Student: Which surface of the target does the binder cover? The target is UPF0102 protein SAMN05660895_0294 from Thermoflavifilum, possibly just one domain of it, and the binder is an 87-residue minibinder.

Target: MAVHHQTGKEGEMLARQYLEKLGFEILHQNWRDEHREIDIIARKDKLLVFVEVKTRRGYRGGWPEYAIHAKKEADLLTAAQHYLEENPFEGEVRFDVIAIVFDARQQPHVHHIPDALQ

Starting binder: MTVEELKKKAEERIKEEGFSEKLIKLISAVGEVQFKDLEELEKEAEETGSEEAEKELQEAIEDAAEDLEDDVEYAIILQEQRKKFNQ

Co-folded model of the target and the binder:
């Protein structure tokens, strides 16, 4: 299993836990359609939030990690529109970013930007 | 390149794009975590004089410079989606 995939999975788990501590119900993780992906879809009362998780990895621990990448395009708006066509929601819709940065001691730092498209 | 030179480059790069306050805060907060790690590596390299520590520092600086450009590119994409969302 590639280190890149393991770091991203860990970041998404931390983002989920962060949202749950704020009182959100997690409706989906890694929601996928043909060509679209949303990292987390969560709800709190009449607020539905589409969340993109961006994880920064640490390099400490021997050999430096290469940034493999896949540079992900942020296509959250299009994916959310598709989700809403199949899952209508009567309430407020919001788009958030959660950035997770692992420091050299492997400690995560969580940065939440609510309403990132505003 | 030194850690201080990278920090200045990051500040200039962010200013060039004219990002919103939210995006500036995001990039800066993420960067502060990395810069703190780099400062610790820089101190270790200075204290030991070790070739291994200096190599580790330079690799970390290169990684951080790449991360900065990735963060800026992501923020540009978000700004483009913000324009579509608010139209």
């Amino acid at each position: 299993m590639a280190v890149h995939h393991q770091t991203g999975k860990e970041g998404e788990m931390l983002a989920r836990q962060y949202l749950e501590k704020l009182g959100f119900e997690i409706l989906h993780q890694n929601w996928r359609d043909e060509h679209r992906e949303i990292d987390i879809i969560a709800r709190k009362d009449k607020l539905l939030v589409f969340v993109e998780v961006k994880t920064r990895r640490g390099y400490r621990g021997g050999w430096p990690e290469y940034a493999i990448h896949a540079k992900k395009e942020a296509d959250l708006l299009t994916a959310a529109q598709h989700y809403l066509e199949e899952n209508p929601f009567e309430g407020e819709v919001r788009f958030d970013v959660i950035a997770i940065v692992f420091d050299a001691r492997q400690q995560p730092h969580v940065h939440h930007i609510p309403d990132a498209l505003q | 390149m030194t850690v201080e030179e990278l920090k200045k480059k990051a500040e200039e790069r962010i200013k060039e794009e004219g990002f919103s306050e939210k995006l500036i805060k995001l990039i800066s907060a993420v960067g502060e975590v990395q810069f703190k790690d780099l400062e610790e590596l820089e101190k270790e390299a200075e204290e030991t004089g070790s070739e291994e520590a200096e190599k580790e520092l330079q690799e970390a600086i290169e990684d951080a410079a790449e991360d900065l450009e990735d963060d800026v590119e992501y923020a540009i994409i978000l700004q483009e989606q913000r324009k579509k969302f608010n139209q």

Tutor: The binder's second and third helices lie across the target's strands and neighbouring loops. That surface includes the hydrophobic Phe95, Val97, Val101 and Ile113, the charged Glu52, Lys54 and Arg56, and a loop bearing Tyr59. All structures and effects on binding here are computed predictions, not measurements. Each trial is compared with the parent, the best design so far.

Student: What happens with p.Asp63Glu, p.Asp70Glu and p.Phe85Arg together?

Tutor: Predicted affinity rises, and this becomes the parent. Glu63 reaches target Tyr59, which the shorter Asp only grazed, and Glu70 gains a salt bridge to target Arg56. Arg85 gives up Phe's contact with target Leu117 but still lies against Leu77 and Phe95, adding a hydrogen bond to the Val93 backbone and a salt bridge to Asp115. Arginine's long stem and charged tip plausibly suit this mixed patch, though no single change can take the credit.

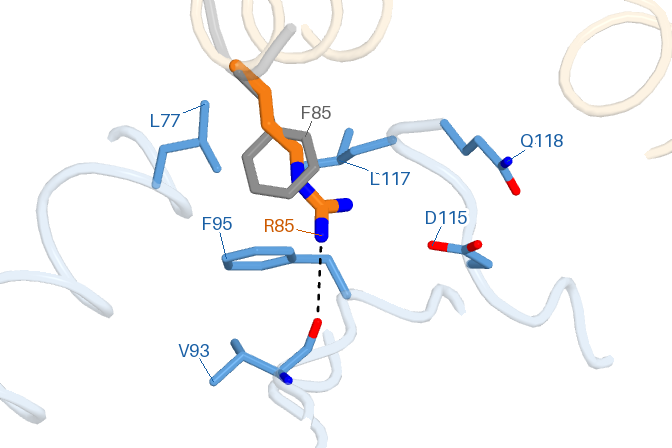
The p.Phe85Arg change near target Leu77, Phe95 and Asp115, with the old side chain gray, the new one orange and target residues blue. Each close-up shows one of several predicted models, with close polar atoms joined by dashes; the text goes by what most predictions agree on, which may be fewer bonds.

Student: What does p.Arg82Lys do?

Tutor: It is predicted to be harmless but no help, so the parent stays. Like Arg, Lys rests against target Leu117 and Gln118 and hydrogen-bonds to the Gln118 backbone. Either long, positive side chain seems to serve.

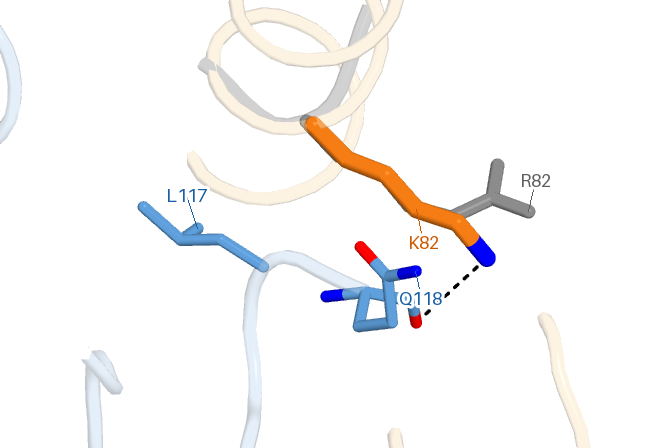
The p.Arg82Lys change beside target Leu117 and Gln118.

Student: And p.Lys22Arg, p.Glu63Asp and p.Asp71Glu together?

Tutor: They are expected to reduce affinity and are dropped. Arg22 keeps the hydrogen bonds to the backbone of target Pro114 and Asp115, and Glu71 pairs with target Lys54 as well as Arg56. However, Asp63 withdraws from target Tyr59, and binder Leu78 loses target Val97. Lost packing may outweigh the added charge pair, but the changes cannot be separated.

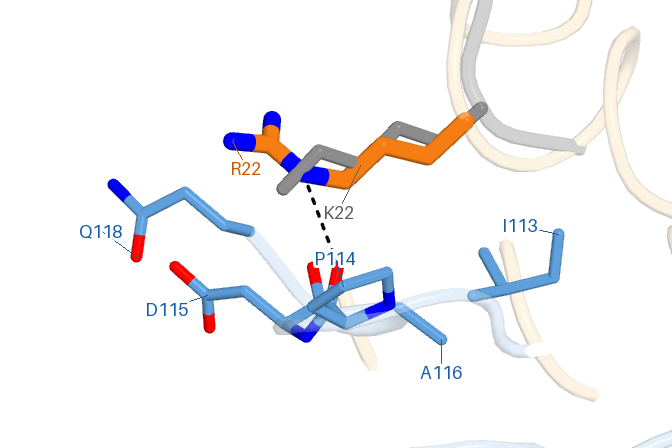
The p.Lys22Arg change near target Ile113, Pro114 and Asp115.

Student: How about p.Arg82His?

Tutor: Predicted affinity falls, so Arg stays. His still touches target Leu117 and Gln118 and hydrogen-bonds to both backbones, so its contacts don't explain the drop. Binder Lys25 leaves target Ile113, but that also happens with Lys82. Perhaps the length or charge shared by Arg and Lys matters.

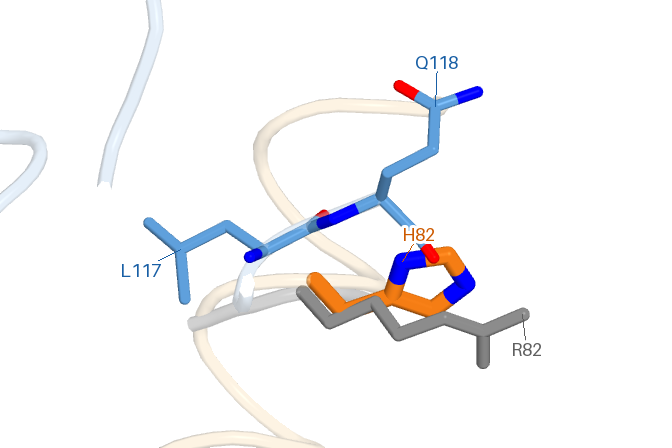
The p.Arg82His change beside target Leu117 and Gln118.

Student: What comes of p.Ala29Gly?

Tutor: It is predicted to strengthen binding and is carried forward. Ala's contact with target His111 gives way to a hydrogen bond from the binder's backbone. Farther off, binder Glu63 and Asp67 engage target Arg60. Removing the methyl group may let the helix settle differently against the target.

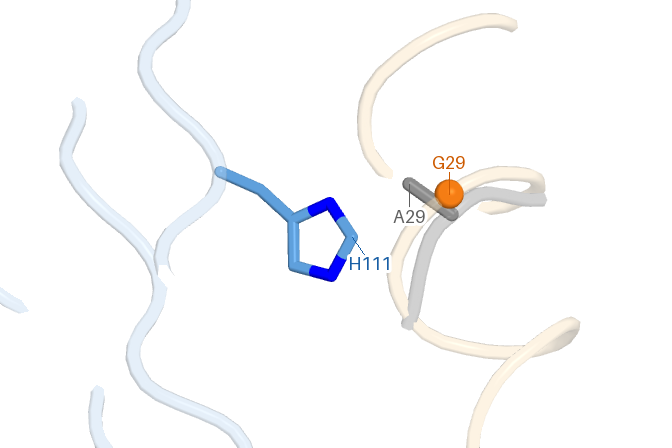
The p.Ala29Gly change beside target His111.

Student: And p.Gly31Ala, nearby?

Tutor: Predicted affinity is lower, and Gly stays. Neither residue contacts the target consistently, yet Gly29 loses its hydrogen bond to target His111, and the hydrogen bond and salt bridge to target Arg60 disappear. Alanine usually favors a helix, but here its methyl may disturb the fit indirectly.

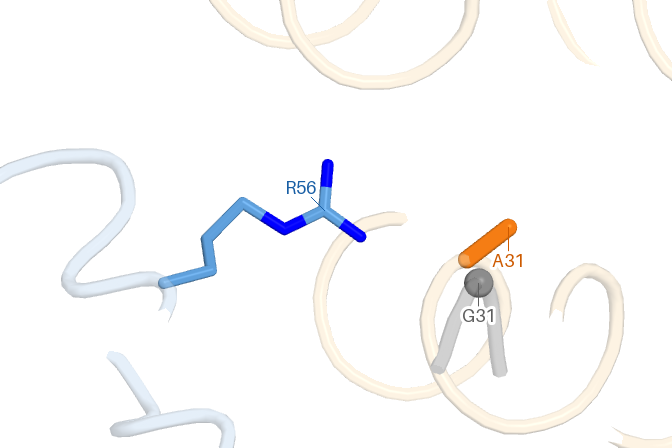
The p.Gly31Ala change, with target Arg56 drawn.

Student: What about p.Glu66Asp, p.Asp67Gly and p.Tyr74Ile?

Tutor: Predicted affinity falls sharply, and the set is discarded. The binder has no reliable placement, so new contacts cannot be read. In the parent, Glu66 has no lasting contact, Asp67 pairs with target Arg56 and Arg60, and Tyr74 lies against target Glu52 and Lys54, hydrogen-bonding to Glu52. Losing Asp's charge or Tyr's ring and hydroxyl could each contribute.

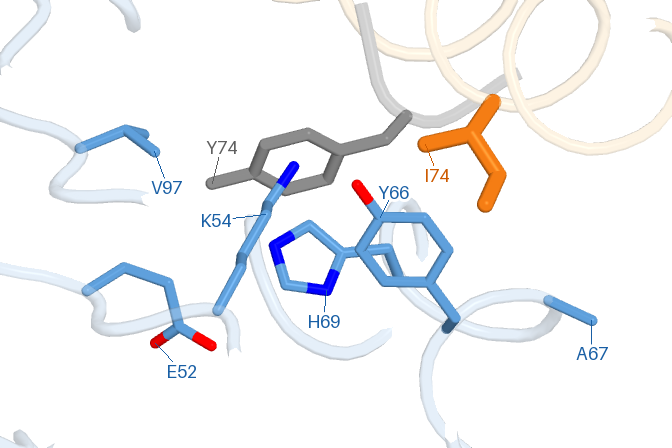
The p.Tyr74Ile change near target Glu52, Lys54 and Val97.

Student: What does p.Gln34Asp do?

Tutor: It is expected to enhance affinity and joins the parent. Gln only brushes target Arg56, whereas Asp forms a salt bridge, joining binder Asp67 and Asp71 around that positive side chain. This apparently outweighs losing the hydrogen bonds from Gly29 to target His111 and from Arg85 to target Val93, and having binder Asp37 near the similarly charged target Asp103.

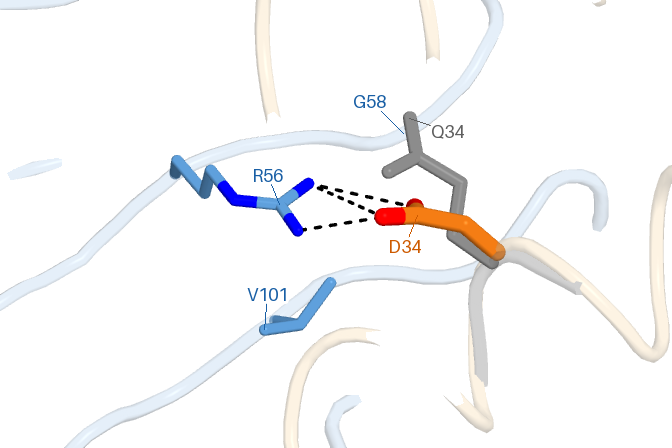
The p.Gln34Asp change near target Arg56, Gly58 and Val101.

Student: And p.Asp34Ser at the same position?

Tutor: That is predicted to weaken binding, so Asp remains. Ser loses the salt bridge to target Arg56 and finds no stable replacement. Since both neutral residues, Gln and Ser, trail Asp, negative charge is the likely advantage.

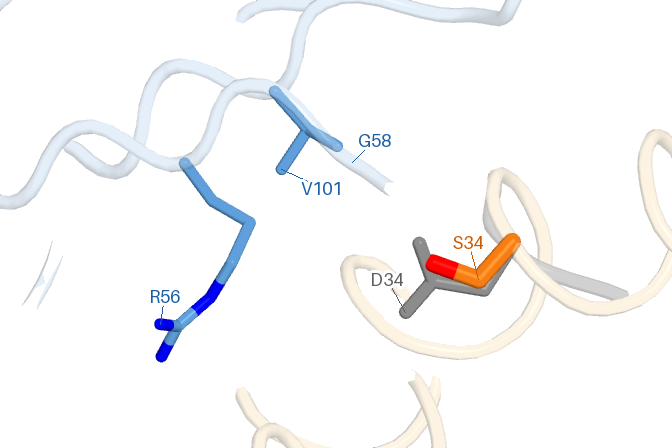
The p.Asp34Ser change near target Arg56, Gly58 and Val101.

Student: How does p.Glu40Gln fare?

Tutor: Predicted affinity is about the same, and the parent stands. Glu's salt bridge to target Arg105 vanishes, with nothing in its place. That pair seems dispensable, perhaps because water competes well for charges on a loop.

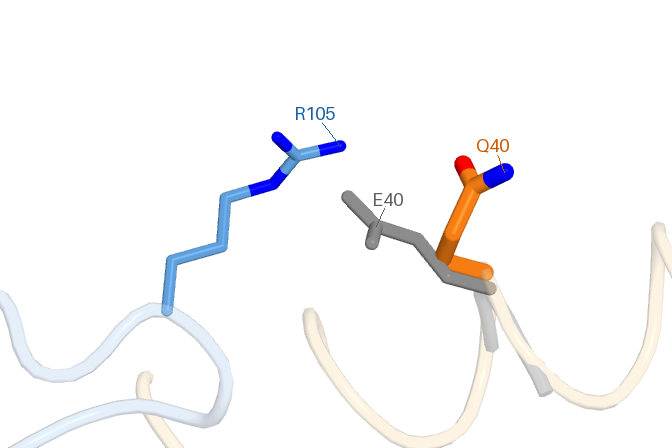
The p.Glu40Gln change near target Arg105.

Student: What about reversing a charge with p.Glu63Lys?

Tutor: Predicted affinity hardly moves, so Glu is retained. Lys also lies against target Tyr59 and adds a hydrogen bond to the backbone of target Arg57. Both long side chains reach the ring where Asp scarcely does, suggesting that length matters more than charge here.

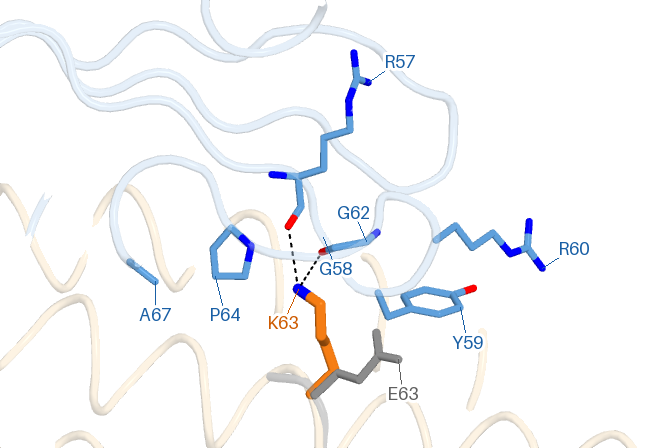
The p.Glu63Lys change near target Arg57, Tyr59 and Arg60.

Student: What follows from p.Val33Tyr, p.Asp67Trp and p.Gln81Val?

Tutor: They are expected to reduce affinity greatly, and none is kept. Tyr33 gains a hydrogen bond to target His109 but loses Asp103. Trp67 touches target Arg56 and Gly58 but cannot form Asp's salt bridge. Val81 keeps some packing but cannot make Gln's hydrogen bonds to the backbone of target Ala74 and Leu76. The lost polar links probably matter, though their shares are unknown.

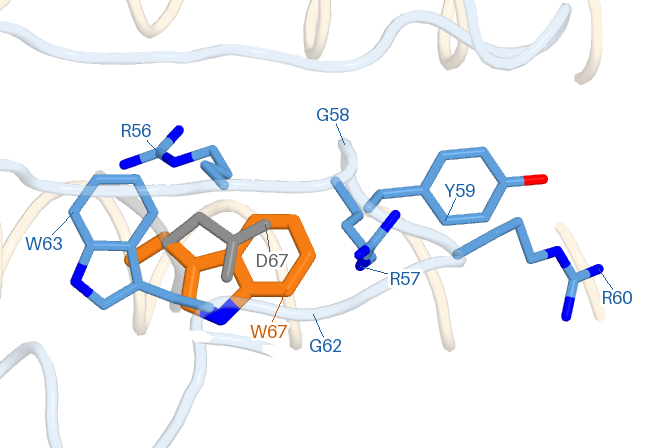
The p.Asp67Trp change near target Arg56, Gly58 and Tyr59.

Student: And p.Asp71Gln alone?

Tutor: Predicted affinity is far lower, so Asp stays. The salt bridge to target Arg56 is gone, and neutral Gln holds no lasting contact. Binder Gly29 and Arg85 regain their earlier hydrogen bonds, evidently without compensating. Unlike the pair with target Arg105, this one appears central.

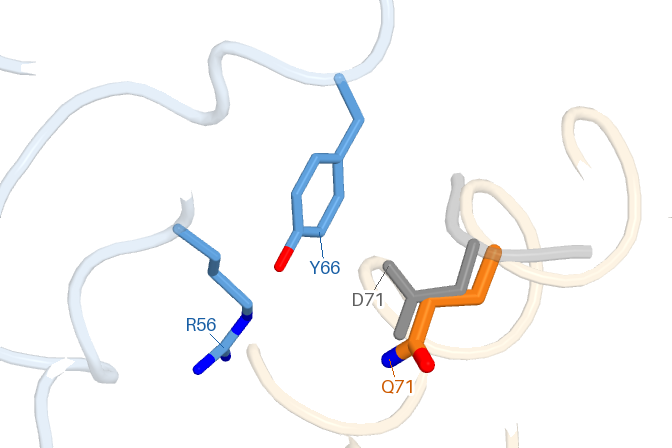
The p.Asp71Gln change near target Arg56 and Tyr66.

Student: What happens with p.Glu56Leu?

Tutor: It is predicted to be harmful and is set aside. Binder Glu56 rests against target Tyr59, while Leu hardly reaches it, and binder Leu26 also loses target Val97. A greasier side chain seems to offer little if it misses the ring.

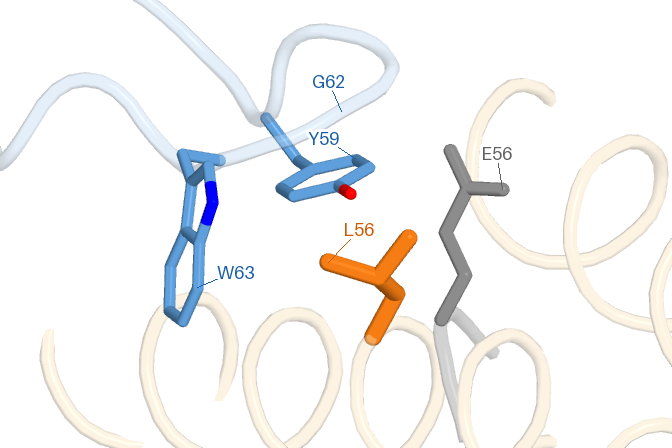
The p.Glu56Leu change near target Tyr59 and Trp63.

Student: And p.Gln81Asn?

Tutor: Predicted affinity drops, so Gln remains. Gln hydrogen-bonds to the backbone of target Ala74 and Leu76 and also touches Asp75, Leu77 and Leu117. Asn retains only Leu117. It has the same amide but is a methylene shorter, apparently leaving that backbone out of reach.

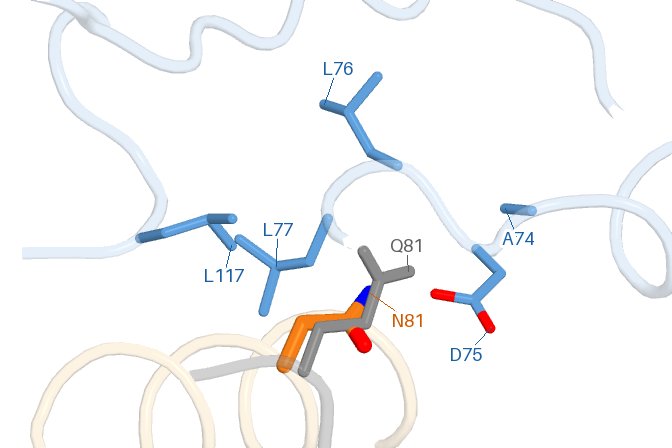
The p.Gln81Asn change near target Ala74, Leu76 and Leu117.

Student: What does p.Asp67Glu do?

Tutor: It is predicted to weaken binding and is not adopted. Glu still touches target Arg56 but no longer forms the salt bridge. The charge is unchanged, so the extra length probably misplaces the carboxylate.

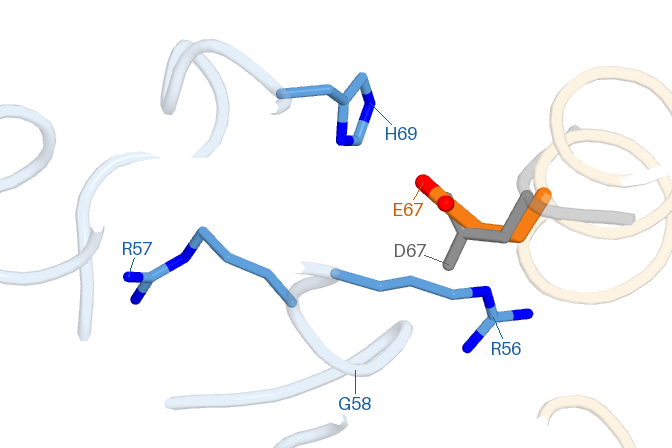
The p.Asp67Glu change near target Arg56 and Gly58.

Student: How do p.Lys22Tyr, p.Lys25Tyr and p.Tyr74Asn fare?

Tutor: Predicted affinity is much lower, and the parent stays. No dependable arrangement of the complex emerges. The parent's lysines lie against target Ile113, with Lys22 also bonding to the Pro114 and Asp115 backbone, and Asn is small for Tyr74's place by target Glu52 and Lys54. Both sets that replace Tyr74 lose a reliable placement, which implicates it without isolating it.

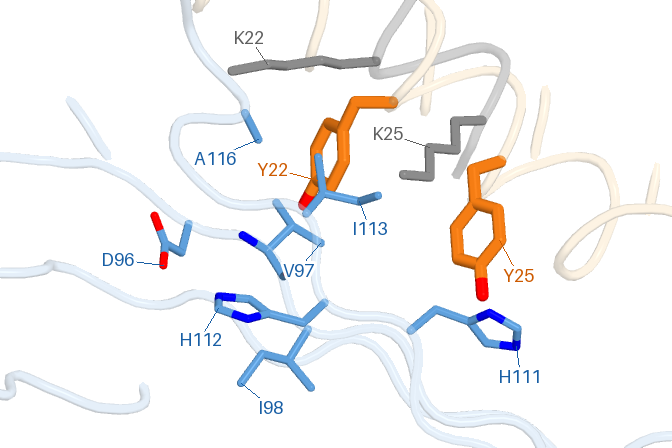
The p.Lys22Tyr and p.Lys25Tyr changes, overlaid on the earlier design's pose, near target His111 and Ile113.

Student: What about p.Lys22Arg, p.Glu40Asp and p.Leu78Ile?

Tutor: Together they are predicted to be very harmful, and all are dropped. Arg22 still touches target Ile113 but loses the backbone hydrogen bonds. Asp40 falls away from target Arg105, and Ile78 only skims target Val97 and Leu117, where Leu fits snugly. Since losing the Arg105 pair costs little with Gln40, positions 22 and 78 are likelier causes, although Arg22 keeps its bonds in the earlier combination.

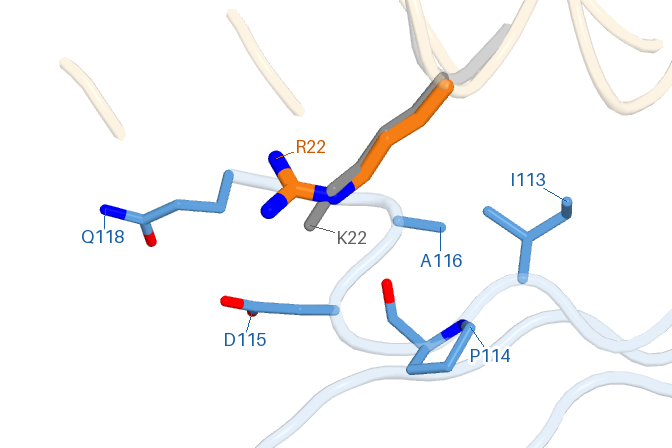
The p.Lys22Arg change near target Ile113, Pro114 and Asp115.

Student: And p.Ala60Asp?

Tutor: It is expected to reduce affinity, so Ala stays. Asp keeps Ala's contact with target Tyr59, adds a hydrogen bond to it and pairs with target Arg60. Meanwhile, binder Leu26, Asp37 and Glu56 lose target Val97, Asp103 and Tyr59, respectively. Those shifts, or the cost of shedding water from a carboxylate, may outweigh the gains.

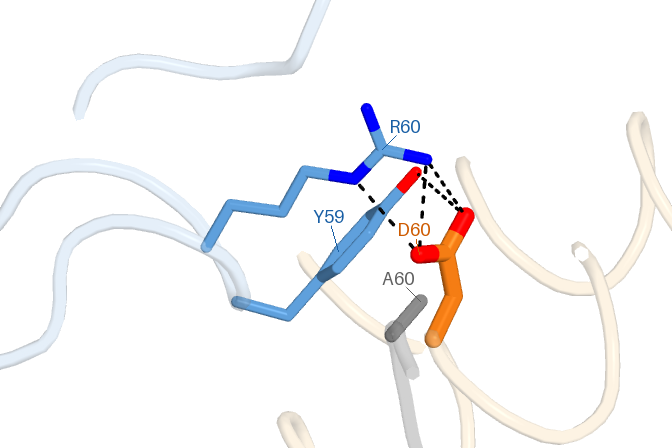
The p.Ala60Asp change beside target Tyr59 and Arg60.

Student: Which design comes out best overall?

Tutor: The one carrying p.Ala29Gly, p.Gln34Asp, p.Asp63Glu, p.Asp70Glu and p.Phe85Arg. Its predicted affinity is far higher than at the start, and its interface is modelled with confidence, although Glu70's salt bridge and Gly29's hydrogen bond do not persist in it.

Final binder: MTVEELKKKAEERIKEEGFSEKLIKLISGVGEVDFKDLEELEKEAEETGSEEAEKELQEAIEEAAEDLEEDVEYAIILQEQRKKRNQ

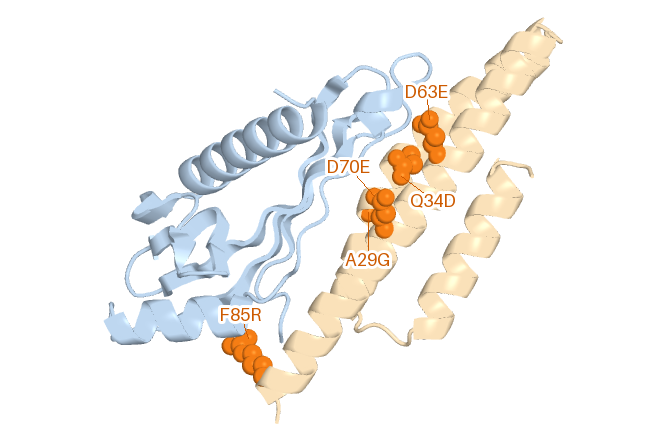
The whole final complex, with the target pale blue, the binder pale orange and side chains that differ from the start as orange spheres.

Student: So what does this target want from a binder?

Tutor: Above all, the predictions favor carboxylates around target Arg56, supplied by binder Asp34, Asp67 and Asp71. Neutral residues at 34 or 71 fare worse, as does the longer Glu at 67.

They also favor Gln81 for reaching the target's Ala74 and Leu76 backbone, Arg or Lys at 82, and Gly at 29 and 31. Around target Tyr59, the preferred binder residues are Glu56, a small Ala60 and a long side chain of either charge at 63. Binder position 40 can do without its charge.

Support for Tyr74 against target Glu52 and Lys54, Leu78 against Val97, Lys22 at the Pro114 and Asp115 backbone, and Arg85 beside Phe95 and Asp115 comes only from combined changes. Binder Leu26, Val30 and Val33 cover the target's hydrophobic strands in the final model. The predictions discourage shortening a side chain that just reaches its partner, or assuming that a similar residue or an extra salt bridge will improve the fit.